# Substitutions in a minibinder against a DUF4031 domain-containing protein

The target is a DUF4031 domain-containing protein from Pseudomonadota.

Target sequence: MAVYVDDAAIVWKGKPRFHLSADSVDELHGFAQAVGINRCWYHAGARHPHYDITEPQRATAIANGAIAVSQRELMQVARRINRNSVSGNAR

Starting binder sequence: SRAARRFIRRSIRILRRLRREARRYGRLAQRAKRLGLRGRKRRYAREAKRAFAEADRTIDAALDVAPPSDVRTSRRLLRILNQIHWAMKDAEQ

Co-folded model of the target and the binder:
């Protein structure tokens, strides 16, 4: 069971943004809460559940055990969440 | 293969159209917000979200066709998807 951050680095409002996902929705929300990432940045997404995070939040996530992956790899992880989890926590 | 390259080129054209749509809805949503038109803002944000959902499906199919070793194609596709994503966020803000 693991949490992942990608390398997207897409600039929005002057700062690079990244994505956070996990092997399950419960892990994703639990990790985000533990490191102080607001739930308002969560996207259930039809296929790719994730949080949008900033560069400092990405660094914090890695320091707390998140695995750095490519954006393509993160999309594959998030796609699996939709197939494997239909719990109400997907919201 | 030639079919795969054609499919990827078509996918890029679709993503660019959706990017234009999402950006337009983002601008309309922000104008509606400034005018206090909450219902209209929500409608425009939903349209931007719809555009992103279609982009999300489009890129899934394109990445399934693109060889994993073709990093340049993958990065191009994902860059456009990310731009659509943030246009949606602009509409929602």
């Amino acid at each position: 069971m693991a949490v992942y951050v990608d390398d997207a680095a897409i600039v929005w409002k002057g700062k690079p943004r990244f994505h956070l996902s996990a092997d399950s929705v419960d892990e994703l929300h639990g990790f985000a809460q533990a490191v102080g990432i607001n739930r308002c940045w969560y996207h259930a997404g039809a296929r790719h559940p994730h949080y949008d995070i900033t560069e400092p939040q990405r660094a914090t996530a890695i320091a707390n055990g998140a695995i750095a992956v490519s954006q393509r790899e993160l999309m594959q992880v998030a796609r699996r969440i939709n197939r494997n989890s239909v719990s109400g926590n997907a919201r | 293969s030639r079919a795969a390259r054609r499919f990827i080129r078509r996918s890029i054209r679709i993503l660019r159209r959706l990017r234009r749509e999402a950006r337009r809805y983002g601008r309309l949503a922000q104008r509606a917000k400034r005018l206090g038109l909450r219902g209209r803002k929500r409608r425009y944000a939903r349209e931007a979200k719809r555009a992103f959902a279609e982009a999300d499906r489009t890129i899934d199919a394109a990445l399934d066709v693109a060889p994993p070793s073709d990093v340049r194609t993958s990065r191009r596709l994902l860059r456009i998807l990310n731009q659509i994503h943030w246009a949606m966020k602009d509409a929602e803000q």

All structures here are computed, so every effect on binding is a prediction rather than a measurement.

1. With the starting design as the reference, does Ala66Gly make the binder less sticky toward the target? Prediction: Yes, less sticky. Binder Ala66 sits in a loop and hydrogen-bonds through its backbone to target Arg72. Glycine could form the same bond, but the variant cannot be placed reliably on the target, perhaps because the loop becomes too flexible.

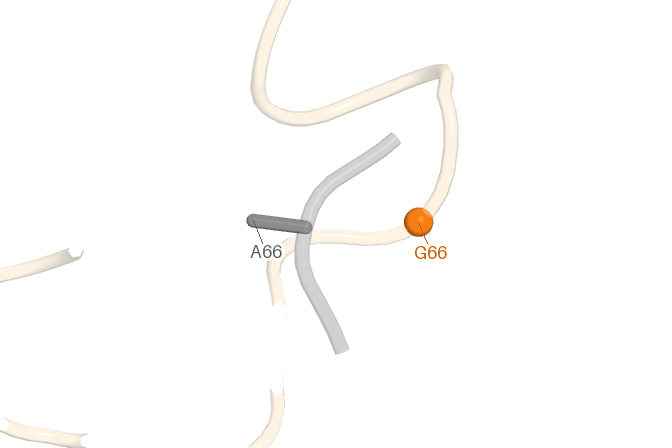
Ala66Gly overlaid on the reference pose, with old in gray and new in orange; target residues, blue in close-ups, are too distant to draw. Here and below, any dashes link polar atoms that lie close in one sampled model; the discussion ignores those that don't recur across predictions.

2. Would you keep or drop Ala66Tyr, at the same loop position? Prediction: Drop it; binding suffers. No dependable binding arrangement emerges, so the fate of the bond to target Arg72 is unknown. Since both glycine and tyrosine fall short, the loop may prefer a small side chain that still restrains its backbone.

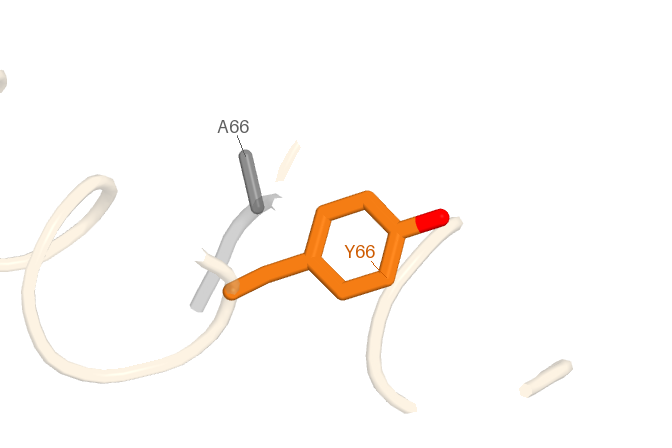
Ala66Tyr overlaid on the reference pose, with no target residue near enough to draw.

3. Does Leu63Ser, in helix 2, reduce the binder's affinity? Prediction: Yes, it reduces it. Binder Leu63 also makes a backbone hydrogen bond to target Arg72, whereas the serine variant's position on the target is uncertain. That bond needs no particular side chain, so the loss may come from removing leucine's nonpolar bulk.

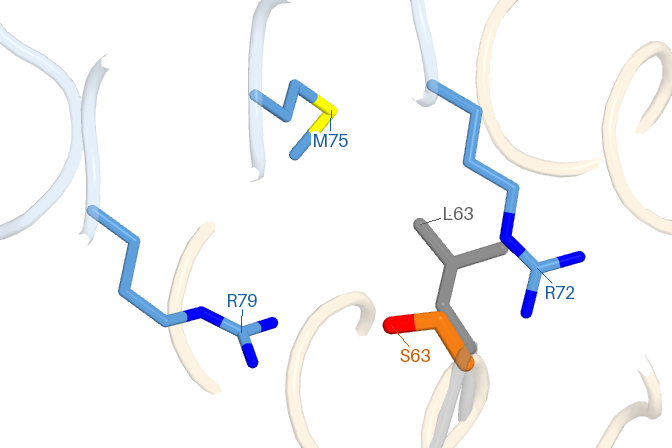
Leu63Ser overlaid on the reference pose, beside target Arg72, Met75 and Arg79.

4. Is Leu78Tyr/Asp90Met, which alters helix 3, the better binder? Prediction: No, it is worse. In the reference, binder Leu78 rests against target Gln71, Arg72 and Met75, and binder Asp90 hydrogen-bonds to target Trp12. Tyrosine adds bulk and methionine removes a carboxylate, but the modelled complex is too uncertain to interpret, and neither substitution can be blamed alone.

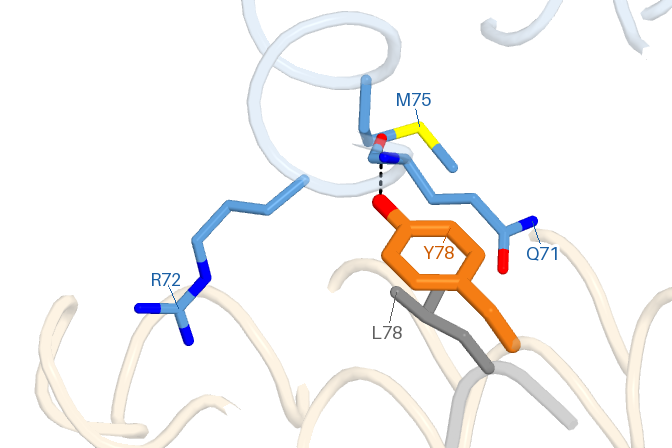
Leu78Tyr with target Gln71, Arg72 and Met75.

5. With Trp86Tyr in helix 3, does the binder become less sticky? Prediction: No, it becomes far stickier, and this variant is the new reference. Binder Trp86 lies against target Ile10, Trp12, Arg17 and Asp52, and tyrosine retains that packing except against Asp52. The contacts alone do not explain so large a gain, though a smaller ring with a hydroxyl may fit this partly polar patch more comfortably.

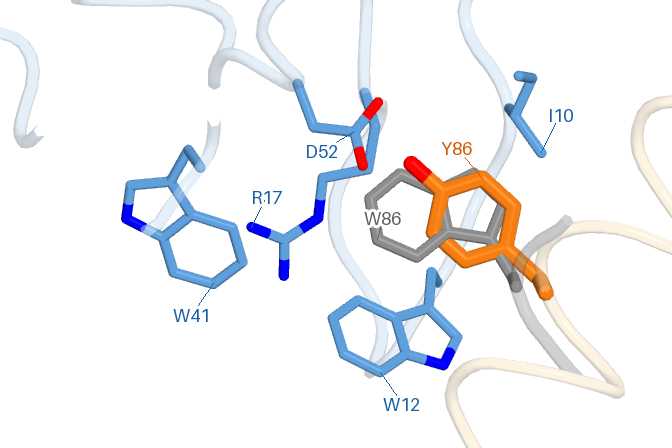
Trp86Tyr with target Ile10, Trp12, Arg17, Trp41 and Asp52.

6. Would you keep or drop Leu63Gln on this new reference? Prediction: Drop it; binding suffers greatly. The reference has a backbone bond from binder Leu63 to target Arg72, while the variant finds no convincing fit. Glutamine is much nearer to leucine in size than serine is, which suggests that nonpolar character matters here beyond size alone.

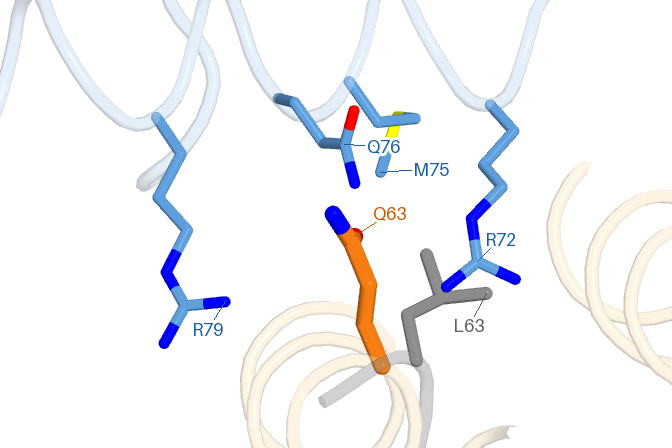
Leu63Gln overlaid on the reference pose, beside target Arg72, Met75, Gln76 and Arg79.

7. Does Ala66Ile/Leu78Phe reduce affinity for the target? Prediction: Yes, it reduces it sharply. Binder Ile66 retains the backbone bond to target Arg72, and binder Phe78 still meets target Gln71, Arg72 and Met75. Their surroundings shift, however: binder Leu63 and Pro67 gain contacts with target Arg72, binder Ser74 loses its bond to it, and binder Leu81 leaves target Met75. Extra bulk may distort the fit, but the two substitutions cannot be separated.

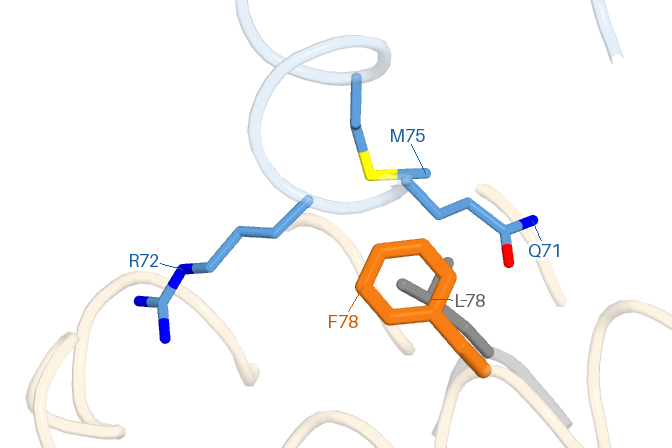
Leu78Phe with target Gln71, Arg72 and Met75.

8. Is the Asp64Asn variant the better binder? Prediction: No, it is far worse. Binder Asp64, in helix 2, forms a salt bridge with target Arg79, which asparagine reduces to a neutral hydrogen bond. The two side chains are nearly identical in shape, so the negative charge is probably what counts.

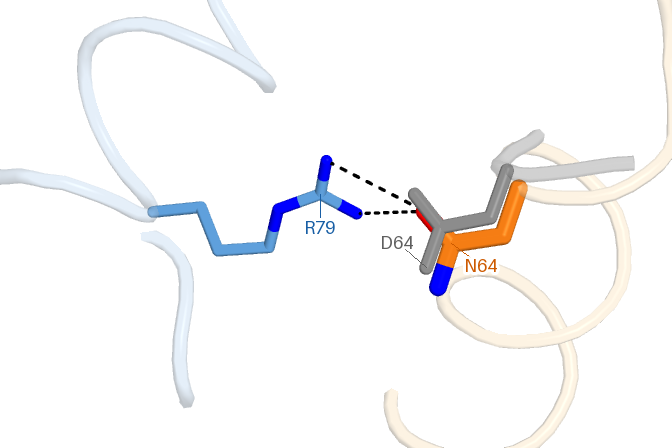
Asp64Asn with target Arg79.

9. Does Asp64Pro leave the binder less sticky? Prediction: Yes, much less sticky. The salt bridge to target Arg79 disappears, proline only grazes target Arg72, and binder Arg57 loses its packing against target Arg47. Proline may also disturb helix 2, although the missing charge is the explanation it shares with asparagine.

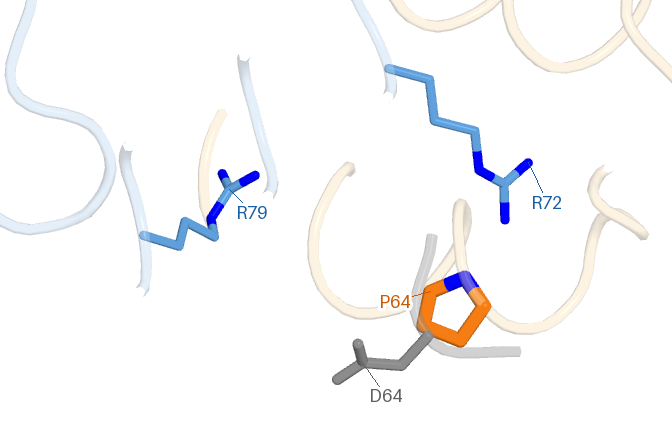
Asp64Pro with target Arg72 and Arg79.

10. Would you keep or drop Leu81Tyr/Lys89Phe, both in helix 3? Prediction: Keep it; binding improves, and it becomes the reference. Binder Tyr81 leans on target Met75, as leucine does. Binder Phe89 gives up lysine's salt bridge to target Asp52, stays against target Trp12 and adds target Trp41 and His43. A ring plausibly suits those aromatic neighbors, but the gain can be credited only to the pair.

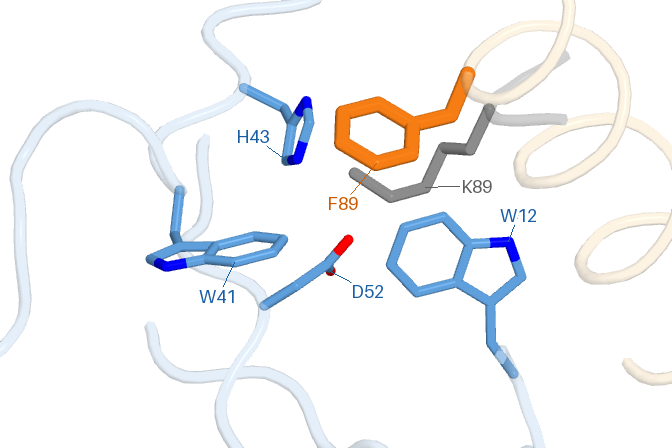
Lys89Phe with target Trp12, Trp41, His43 and Asp52.

11. Does Ile59Val/Leu63Arg, in helix 2, lower the affinity? Prediction: Yes, by a large margin. Binder Ile59 touches target Met75, while the shorter valine makes no lasting contact. Binder Arg63 loses leucine's backbone bond and merely brushes target His48, Arg72, Met75 and Gln76. The bond from binder Ala66 to target Arg72 goes too. From this trial alone, either substitution could be responsible.

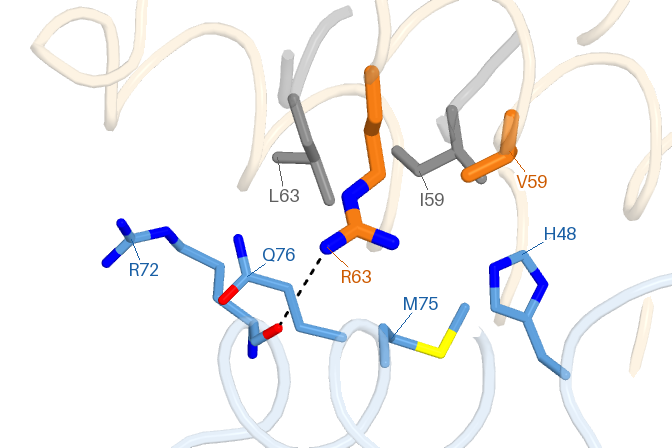
Ile59Val/Leu63Arg with target His48, Arg72, Met75 and Gln76.

12. Does Leu63Arg by itself give a better binder than the reference? Prediction: No, a far worse one. The arginine brings positive charge close to target Arg79, and binder positions 63 and 66 lose their backbone bonds to target Arg72. Repulsion may add to the cost of losing a nonpolar side chain. This substitution suffices for a large drop, leaving the effect of Ile59Val unresolved.

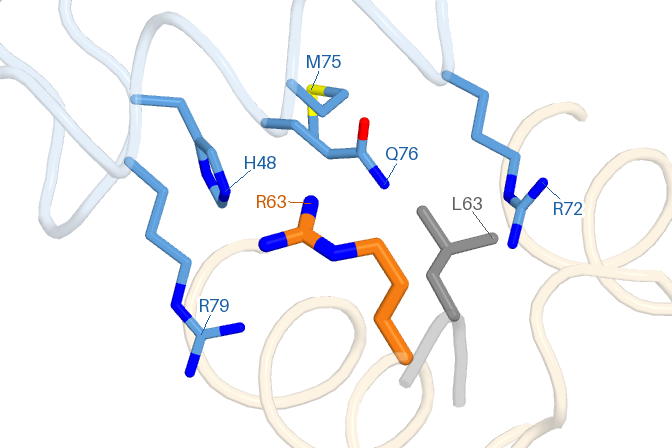
Leu63Arg with target His48, Arg72, Met75, Gln76 and Arg79.

13. With Pro68Glu in the loop, does the binder become less sticky? Prediction: No, it is about equally sticky, and the reference keeps proline. Either residue lies against target Arg72. Glutamate forms no salt bridge with it in the model, which may be why the opposite charge brings no benefit.

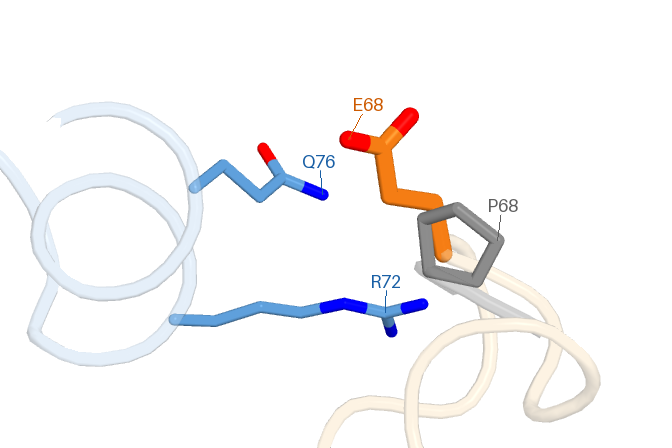
Pro68Glu with target Arg72 and Gln76.

14. Would you keep or drop Ser74Val/His85Ser, in helix 3? Prediction: Either way; binding hardly shifts, so the reference stands. Binder Val74 replaces a hydrogen bond to target Arg72 with packing. Binder His85 only skims target His43, His50 and Asp52 in this reference, and serine has no consistent partner. These positions seem tolerant, although opposing effects could be cancelling.

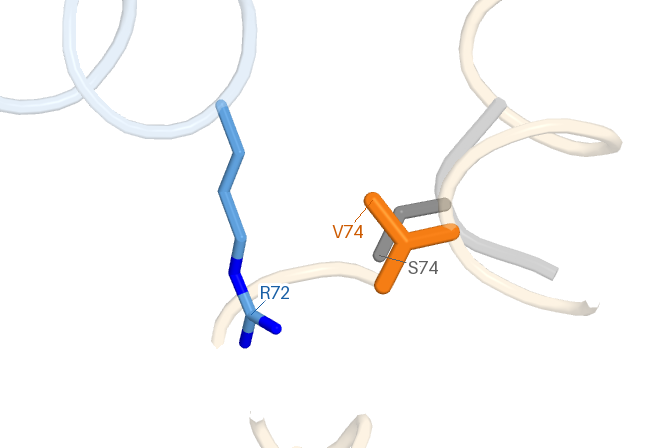
Ser74Val with target Arg72.

15. Does Asn82Trp, in helix 3, reduce the binder's affinity? Prediction: No, it raises it, and the variant becomes the reference. Binder Asn82 touches target Ile10 and hydrogen-bonds to target Gln71. Tryptophan gives up that bond but spreads across target Ile10, His19, His50 and Met75, probably filling space that asparagine leaves open. Among other shifts, binder Arg75 gains a salt bridge to target Asp7, and binder Leu63 reaches target Met75.

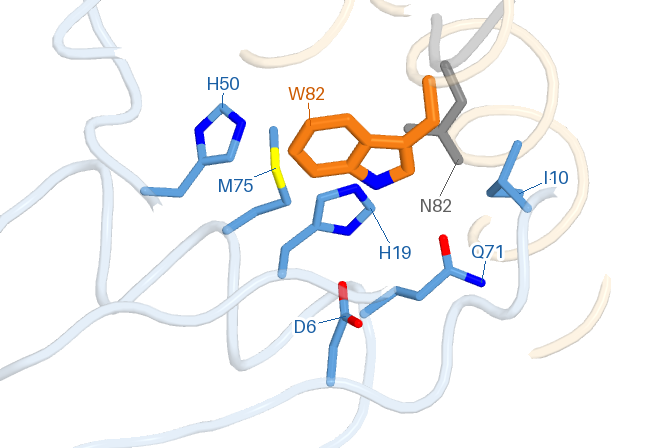
Asn82Trp with target Asp6, Ile10, His19, His50, Gln71 and Met75.

16. Is the Leu63Met variant the better binder? Prediction: No, it is comparable, and the reference keeps leucine. Binder Met63 preserves the backbone bond to target Arg72, while its packing moves from target Met75 to that arginine. Set beside serine, glutamine and arginine, this result suggests that the position needs a sizeable nonpolar side chain, with some freedom of shape.

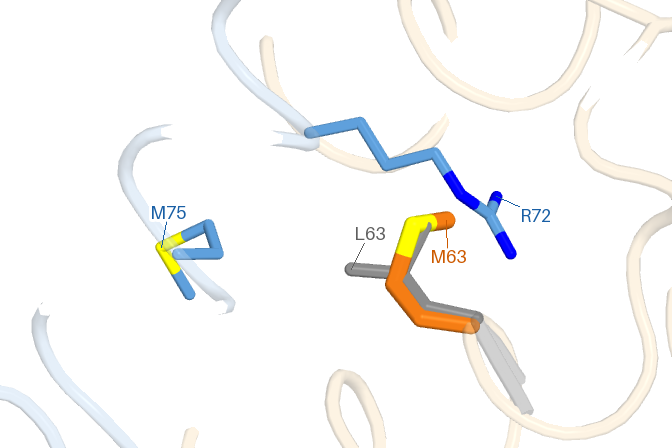
Leu63Met with target Arg72 and Met75.

The best design overall carries Leu81Tyr/Asn82Trp/Trp86Tyr/Lys89Phe and is predicted to bind far better than the starting design.

Final binder sequence: SRAARRFIRRSIRILRRLRREARRYGRLAQRAKRLGLRGRKRRYAREAKRAFAEADRTIDAALDVAPPSDVRTSRRLLRIYWQIHYAMFDAEQ

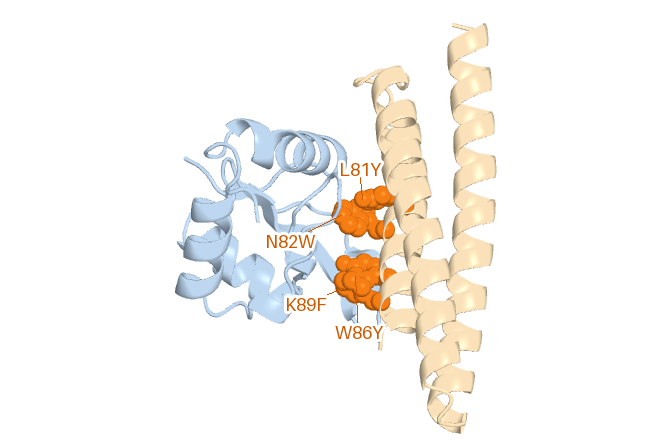
The final complex, with the target in pale blue, the binder in pale orange and the side chains that differ from the start as orange spheres.

Against this target, the predictions favor an aromatic face on binder helix 3. Tryptophan at 82 spans target Ile10, His19, His50 and Met75. Tyrosine is preferred to tryptophan at 86, where in the final model it hydrogen-bonds to target His19 and Asp52 and packs against target Ile10, Trp12 and Arg17. Binder Tyr81 and Phe89 are favored as a pair, the first meeting target Met75 and His48 and the second target Trp12 and Asp52.

On helix 2 and the following loop, the predictions favor a negative charge at 64 for target Arg79, leucine or methionine at 63, and alanine at 66, with the backbone at 63 and 66 holding target Arg72. Binder Asp60 also forms salt bridges with target Arg47 and Arg79, though no trial varies it. Binder positions 68, 74 and 85 appear more forgiving. The predictions argue against polar or positive side chains at 63, losing the charge at 64, and glycine or tyrosine at 66. Aromatic rings at 78 also look unfavorable, but that evidence comes only from paired substitutions.